The starting design is a 67-residue minibinder that lies along an exposed strand of its target, a cupin domain protein from Propionibacterium. Every structure and every effect on binding described here is computed, not measured.

Target sequence: MGDGQTTRTENVVRTGIVAELPLVAESIVSRILVDNDLLQVTQFTFGAGQTLSEHTSSRAAVVQVLEGELVFRLNGEDNLLRAGDCLYMAPDTPHSVRAETDCRMALVLVDPQG

Starting design: DIVLDALRDYAKYHGEDEVLEALKKEVIIEEIAPGTYVLTATTKKGKVLTIKIELNKNGKVDYFALI

Backbone model:
Amino acid sequence: MGDGQTTRTENVVRTGIVAELPLVAESIVSRILVDNDLLQVTQFTFGAGQTLSEHTSSRAAVVQVLEGELVFRLNGEDNLLRAGDCLYMAPDTPHSVRAETDCRMALVLVDPQG
Amino acid sequence: DIVLDALRDYAKYHGEDEVLEALKKEVIIEEIAPGTYVLTATTKKGKVLTIKIELNKNGKVDYFALI
Repeated sequence: MGDGQTTRTENVVRTGIVAELPLVAESIVSRILVDNDLLQVTQFTFGAGQTLSEHTSSRAAVVQVLEGELVFRLNGEDNLLRAGDCLYMAPDTPHSVRAETDCRMALVLVDPQG
Repeated sequence: DIVLDALRDYAKYHGEDEVLEALKKEVIIEEIAPGTYVLTATTKKGKVLTIKIELNKNGKVDYFALI
């Protein structure tokens, strides 16, 4: 498996990720796929019922749900997302996450100065 | 400690606040394969967290599991 930490001018291709990032009951598992000074791509799996508590980030974020169902609470409002659904979070937006089923998502973090 | 610093950086950017809090106390670290570590930490409320990470060639976390 290749290393996703590169410069912004290098192409990165990552394959076979589902096999290398399994759904694990009662766990949150993640792997960084791409990491440079413009953006970072991370793929997550969540066992059903797992949560990430409310926090903020200085980076803008795009979430795409790849498998299963997740609830994102943004500024106190719940948003249920299923496979194929997309979410953009502006910098400094308070948010939390709860997995409704075993699920998988991609997270892209983008430096707003970049 | 390089391993702890790498995990703290990862946890900060991905919202693993419970992990960050647990890492303020004594942490047991075991390297189970080259570049792969299992960490055991305890939260303020006594909850035991088991964390597995892999570090890439630059010493950054590129795999994380909270068990």

The binder's fourth strand pairs with the target through backbone hydrogen bonds, joining binder Asp62, Phe64 and Leu66 to target Ile32, Ser30 and Ile28, respectively. Alongside, the first helix and the loop after it set binder Tyr10 against target Ile32, His14 against target Phe44, and Glu16 against target Leu52. Salt bridges, including one from binder Glu54 to target Arg31, round out the interface. Each mutant is made from the best design so far, the incumbent, and compared with it.

## Mutant 1: Asp17Tyr

What does Asp17Tyr do in the binder's second helix?

Result: The edit is predicted to be neutral. Aspartate only grazes target Ser53, Glu54 and His55, whereas tyrosine rests against His55. That extra contact brings no clear advantage, and the starting design remains the incumbent.

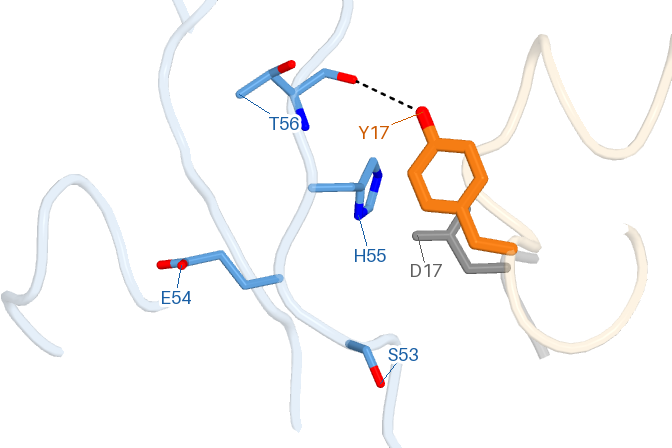
Asp17Tyr near target Ser53, Glu54 and His55, with the old side chain in gray, the new one in orange and target residues in blue. Each close-up shows one of several predicted models, with close polar atoms joined by dashes; the text counts only contacts that most of the models share.

## Mutant 2: Val61Phe/Asp62Trp

How does the binder take to Val61Phe/Asp62Trp, two aromatic side chains where its fourth strand begins?

Result: The pair is predicted to diminish binding and is dropped. In the incumbent, Val61 brushes target Ile32 and Asp62 pairs with that residue's backbone. The mutant cannot be placed reliably, so its contacts offer no explanation.

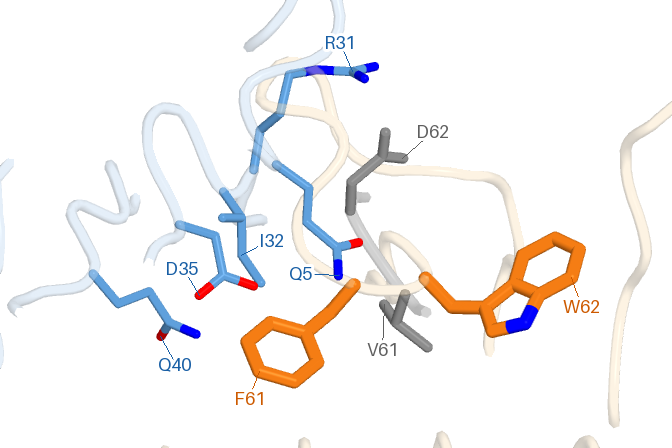
Val61Phe/Asp62Trp laid onto the incumbent's pose, near target Arg31, Ile32 and Asp35.

## Mutant 3: Asp17Glu/Asp62Asn

What happens when Asp17Glu/Asp62Asn lengthens one acidic side chain and neutralizes another?

Result: Predicted binding is about the same, so the incumbent stays. Binder Glu17 reaches target Ser53. Binder Asn62 keeps the backbone bond to target Ile32 and removes a negative charge beside target Asp3, a sensible-looking change that yields no net gain in this pairing.

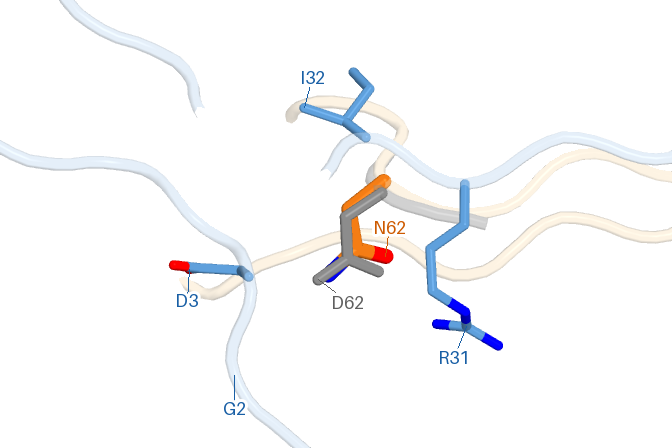
Asp62Asn beside target Asp3, Arg31 and Ile32.

## Mutant 4: Asn56Arg/Asp62Ala

What comes of making the third and fourth strands more positive with Asn56Arg/Asp62Ala?

Result: The combination is predicted to be neutral and is not kept. Binder Asn56 touches target Asp3 and hydrogen-bonds to target Gln5. Arginine could in principle complement that aspartate, but the mutant's position is too uncertain to tell.

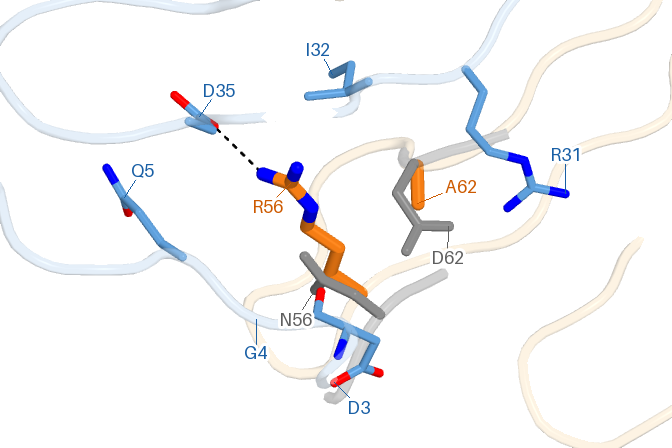
Asn56Arg/Asp62Ala near target Asp3, Gln5 and Arg31.

## Mutant 5: Asp62Trp

How does Asp62Trp fare on its own?

Result: It is predicted to be neutral, leaving the incumbent in place. Tryptophan spreads over target Met1, Asp3 and Arg31 and preserves the strand pairing. New hydrogen bonds appear elsewhere, but binder Glu54 loses its salt bridge to target Arg31, and binder His14 its bond to target Gln40. Gains and losses may cancel.

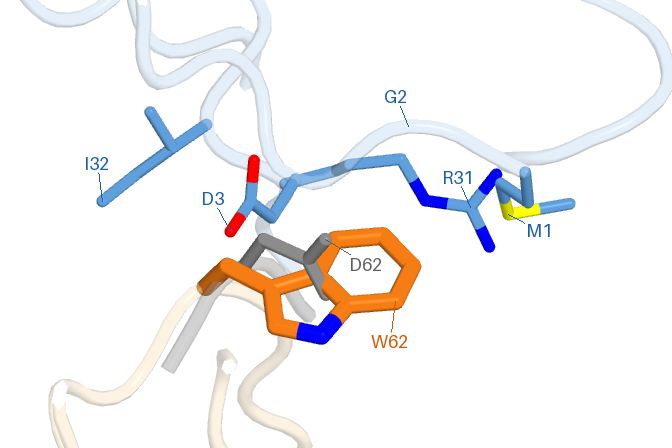
Asp62Trp with target Met1, Asp3, Arg31 and Ile32.

## Mutant 6: Tyr63Gln/Phe64Val

What if Tyr63Gln/Phe64Val removes both rings from the middle of the pairing strand?

Result: The change is predicted to be deleterious, and both rings stay. Binder Tyr63 lies across target Val29 and Arg31, while Phe64 pairs with target Ser30. Smaller side chains might weaken packing or the strand's support, but without a dependable model of this complex, that is conjecture.

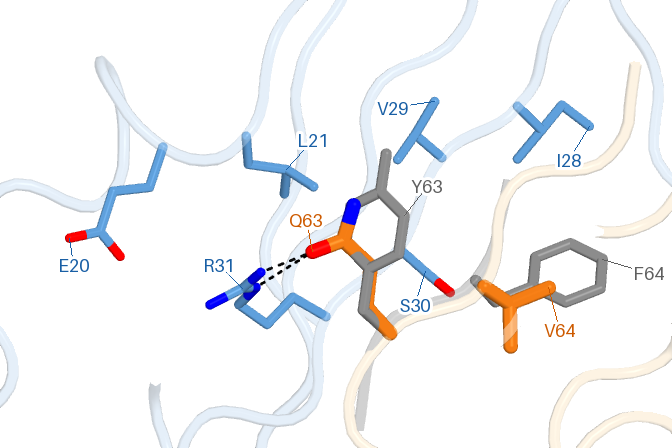
Tyr63Gln/Phe64Val along target Ile28, Val29, Ser30 and Arg31.

## Mutant 7: Tyr10Phe

What is the effect of Tyr10Phe, which takes a hydroxyl off the first helix?

Result: Binding is predicted to hold about level, and the incumbent stands. Tyrosine hydrogen-bonds to target Ser30 and leans on target Ile32. Phenylalanine cannot make that bond, and where this mutant settles is unclear.

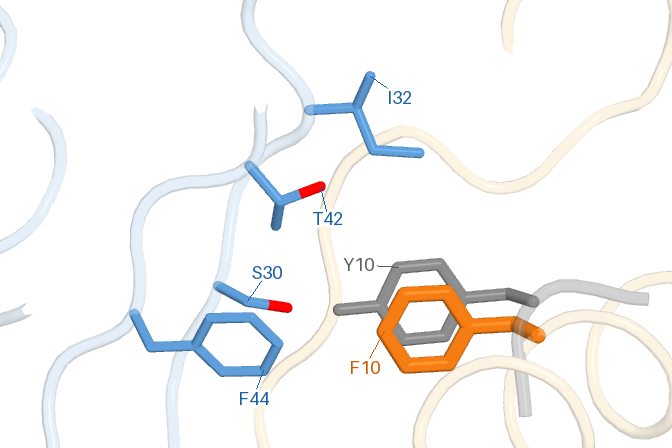
Tyr10Phe near target Ser30, Ile32, Thr42 and Phe44.

## Mutant 8: Tyr10Leu

And what of Tyr10Leu, an aliphatic side chain at the same spot?

Result: This too is predicted to be neutral and is set aside. Leucine makes no consistent contact with the target, and binder His14 loses its hydrogen bond to target Gln40. The tyrosine's contacts appear dispensable.

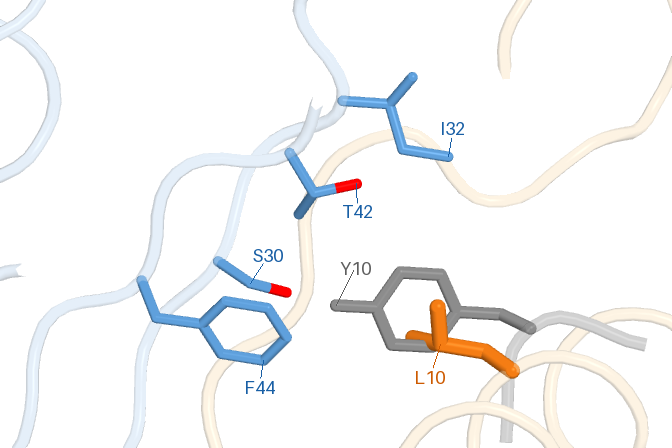
Tyr10Leu near target Ser30, Ile32, Thr42 and Phe44.

## Mutant 9: Glu16Leu

What does Glu16Leu do in the loop after the first helix?

Result: It is predicted to boost binding, and this mutant becomes the incumbent. Both side chains sit against target Leu52, so the difference probably lies in the chemistry of the contact. Glutamate pays a price for shedding water beside a nonpolar partner, while leucine offers a matching hydrocarbon surface.

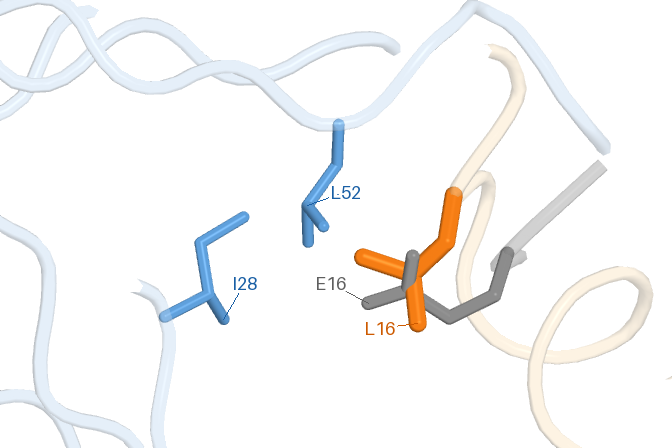
Glu16Leu with target Ile28 and Leu52.

## Mutant 10: Gly15Ser

How does the same loop respond to Gly15Ser?

Result: The edit is predicted to diminish binding, so glycine stays. Binder Gly15 makes a backbone hydrogen bond with target Ser53, and serine trades it for contact with target His55. Glycine adopts backbone angles that other residues find costly, which may help this loop fit the target.

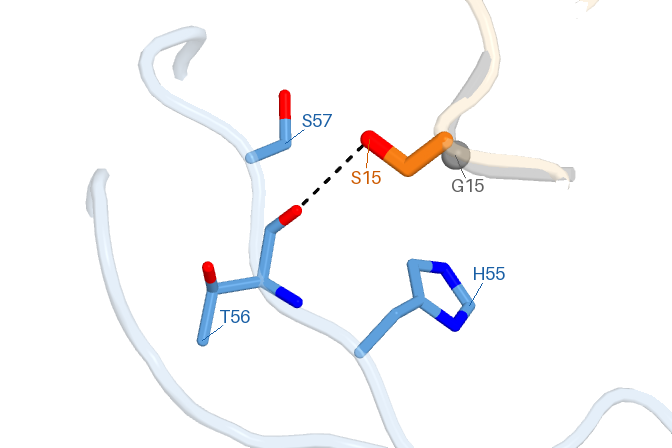
Gly15Ser near target His55, Thr56 and Ser57, with the old binder laid onto the new pose.

## Mutant 11: Tyr10Phe/Ile67Gln

What happens when Tyr10Phe/Ile67Gln changes the first helix and the binder's C-terminus together?

Result: The pair is predicted to be beneficial, and both edits are carried forward. The contacts do not show why. Binder Phe10 gives up the hydrogen bond to target Ser30, Gln67 only skims target Glu26 and Ser27, and Leu66 loses a backbone bond to target Ser27. A polar residue may suit the chain end, where isoleucine hardly meets the target. Still, Tyr10Phe is tested alone only without Leu16, so neither edit can take sole credit.

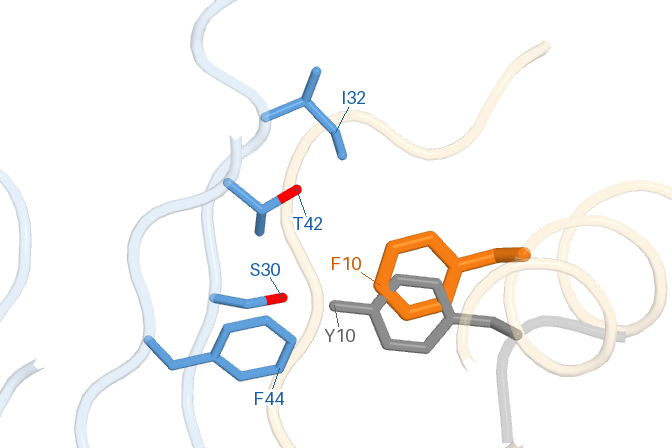
Tyr10Phe beside target Ser30, Ile32, Thr42 and Phe44.

## Mutant 12: Gly15Glu/Lys57Arg

What follows from editing two binder loops with Gly15Glu/Lys57Arg?

Result: The mutant is predicted to diminish binding sharply and is discarded. Where Gly15 lightly touches target His55 in this incumbent, glutamate hydrogen-bonds to the backbone of target Ser57 and Ser58. However, Arg57 lacks the lysine's salt bridge to target Asp3, and binder His14 comes away from target Phe44. These losses may outweigh the new bonds here and elsewhere, though the two edits cannot be separated.

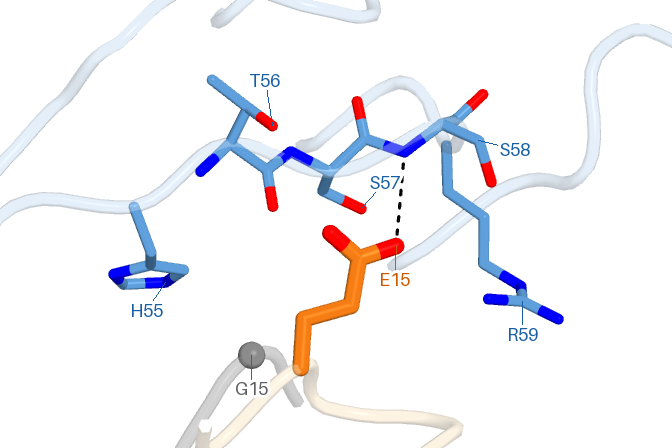
Gly15Glu near target His55, Ser57 and Ser58.

## Mutant 13: Tyr63Thr/Leu66Thr

How does the pairing strand handle Tyr63Thr/Leu66Thr?

Result: The predicted effect is neutral, and the incumbent is unchanged. Binder Tyr63 covers target Leu21, Val29 and Arg31, whereas Thr63 hydrogen-bonds to that arginine. Binder Thr66 keeps its pairing with target Ile28 and adds hydrogen bonds there and at target Ser27, while binder Asp62 loses a salt bridge to target Arg31. Threonine suits strands, and its polar contacts may offset the losses.

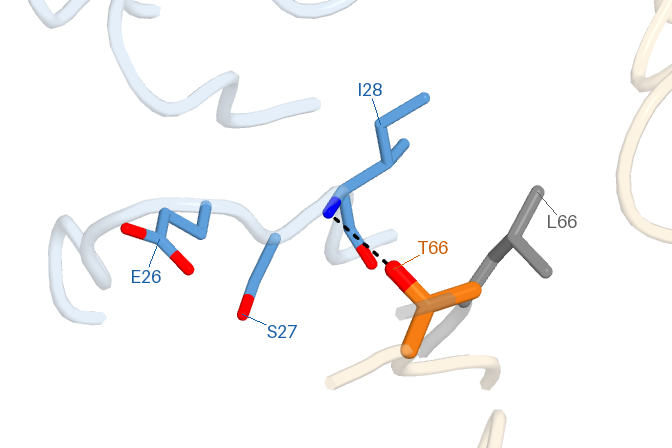
Leu66Thr alongside target Glu26, Ser27 and Ile28.

## Mutant 14: Tyr13Gln

What does swapping a ring for an amide, Tyr13Gln, do in the first helix?

Result: It is predicted to boost binding and gives a new incumbent. Tyrosine presses on target Gln40, Arg59 and Leu109, while glutamine only brushes target Gln40, His55 and Leu109. Elsewhere, binder Asp62 no longer sits close to the like charge of target Asp3. A slimmer side chain may let the binder settle more comfortably, even with less local contact.

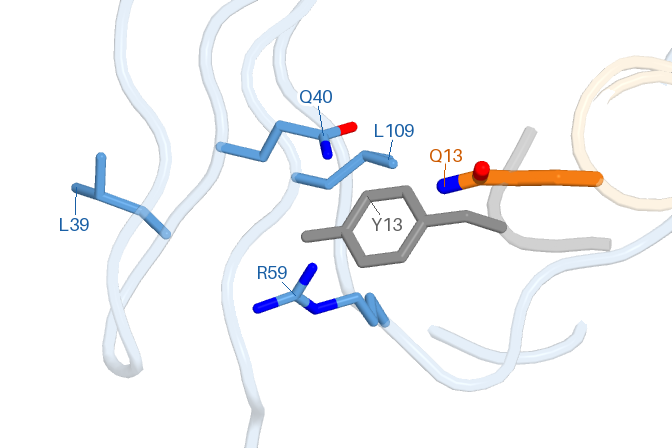
Tyr13Gln with target Gln40, Arg59 and Leu109.

## Mutant 15: Phe64Asn/Leu66Tyr

What if Phe64Asn/Leu66Tyr shifts an aromatic ring along the pairing strand?

Result: The combination is predicted to be strongly deleterious and is dropped. Both positions keep their backbone bonds, binder Asn64 adds a hydrogen bond to target Ser30, and Tyr66 takes over from Phe64 in touching target Ile28. The contacts hardly explain so large a decline. Losing hydrophobic bulk at binder position 64 is a plausible cause, but neither edit is tested alone.

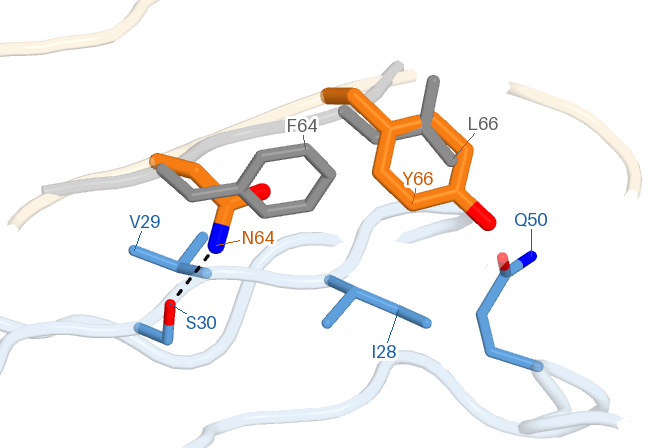
Phe64Asn/Leu66Tyr near target Ile28, Val29 and Ser30.

## Mutant 16: Gln13Glu

What is the effect of adding a negative charge with Gln13Glu?

Result: The edit is predicted to be neutral, so glutamine stays. In place of glutamine's glancing contacts, binder Glu13 makes a backbone hydrogen bond to target His55. No salt bridge to nearby target Arg59 appears, so the charge seems to add little.

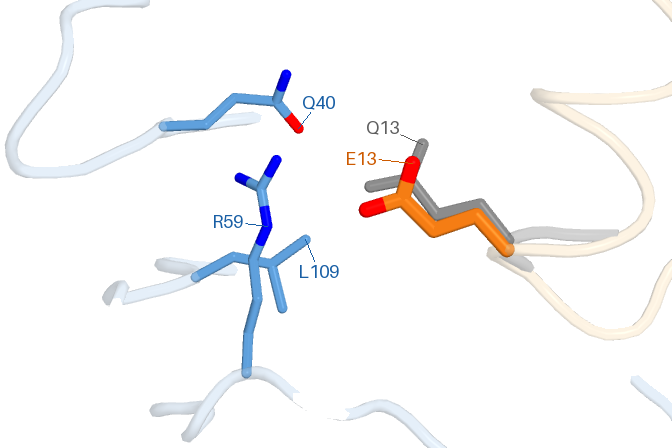
Gln13Glu near target Gln40, Arg59 and Leu109.

## What this target wants

The best design overall is mutant 14, which carries Tyr10Phe/Tyr13Gln/Glu16Leu/Ile67Gln. It is predicted to bind far better than the start, and its interface is modelled with confidence.

Final design: DIVLDALRDFAKQHGLDEVLEALKKEVIIEEIAPGTYVLTATTKKGKVLTIKIELNKNGKVDYFALQ

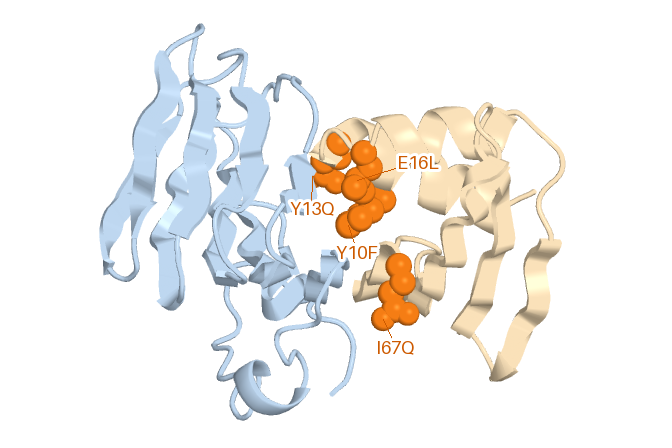
The final complex, with the target in pale blue, the binder in pale orange and the side chains that differ from the start as orange spheres.

The predictions favor a binder that extends the target's sheet, with binder positions 62, 64 and 66 paired to the backbone of target Ile32, Ser30 and Ile28. On that strand, binder Phe64 covers target Ile28, and Tyr63 and Ala65 meet target Val29. Binder Glu54 and Asp62 form salt bridges with target Arg31, although position 62 tolerates uncharged residues.

Beside the strand, the models favor His14 against target Phe44, glycine at binder position 15 for the backbone approach to target Ser53, and nonpolar Leu16 against target Leu52. Binder position 13 does better with a flexible polar side chain than with tyrosine, and Phe10 with Gln67 is favored as a pair.

The predictions argue against replacing binder Gly15 or Phe64, since every mutant that does so fares worse, though the evidence for Phe64 comes only from double edits. They also disfavor bulky rings at binder positions 61 and 62 together. Extra contacts alone are a poor guide here: matching each side chain to the surface it faces appears to matter more.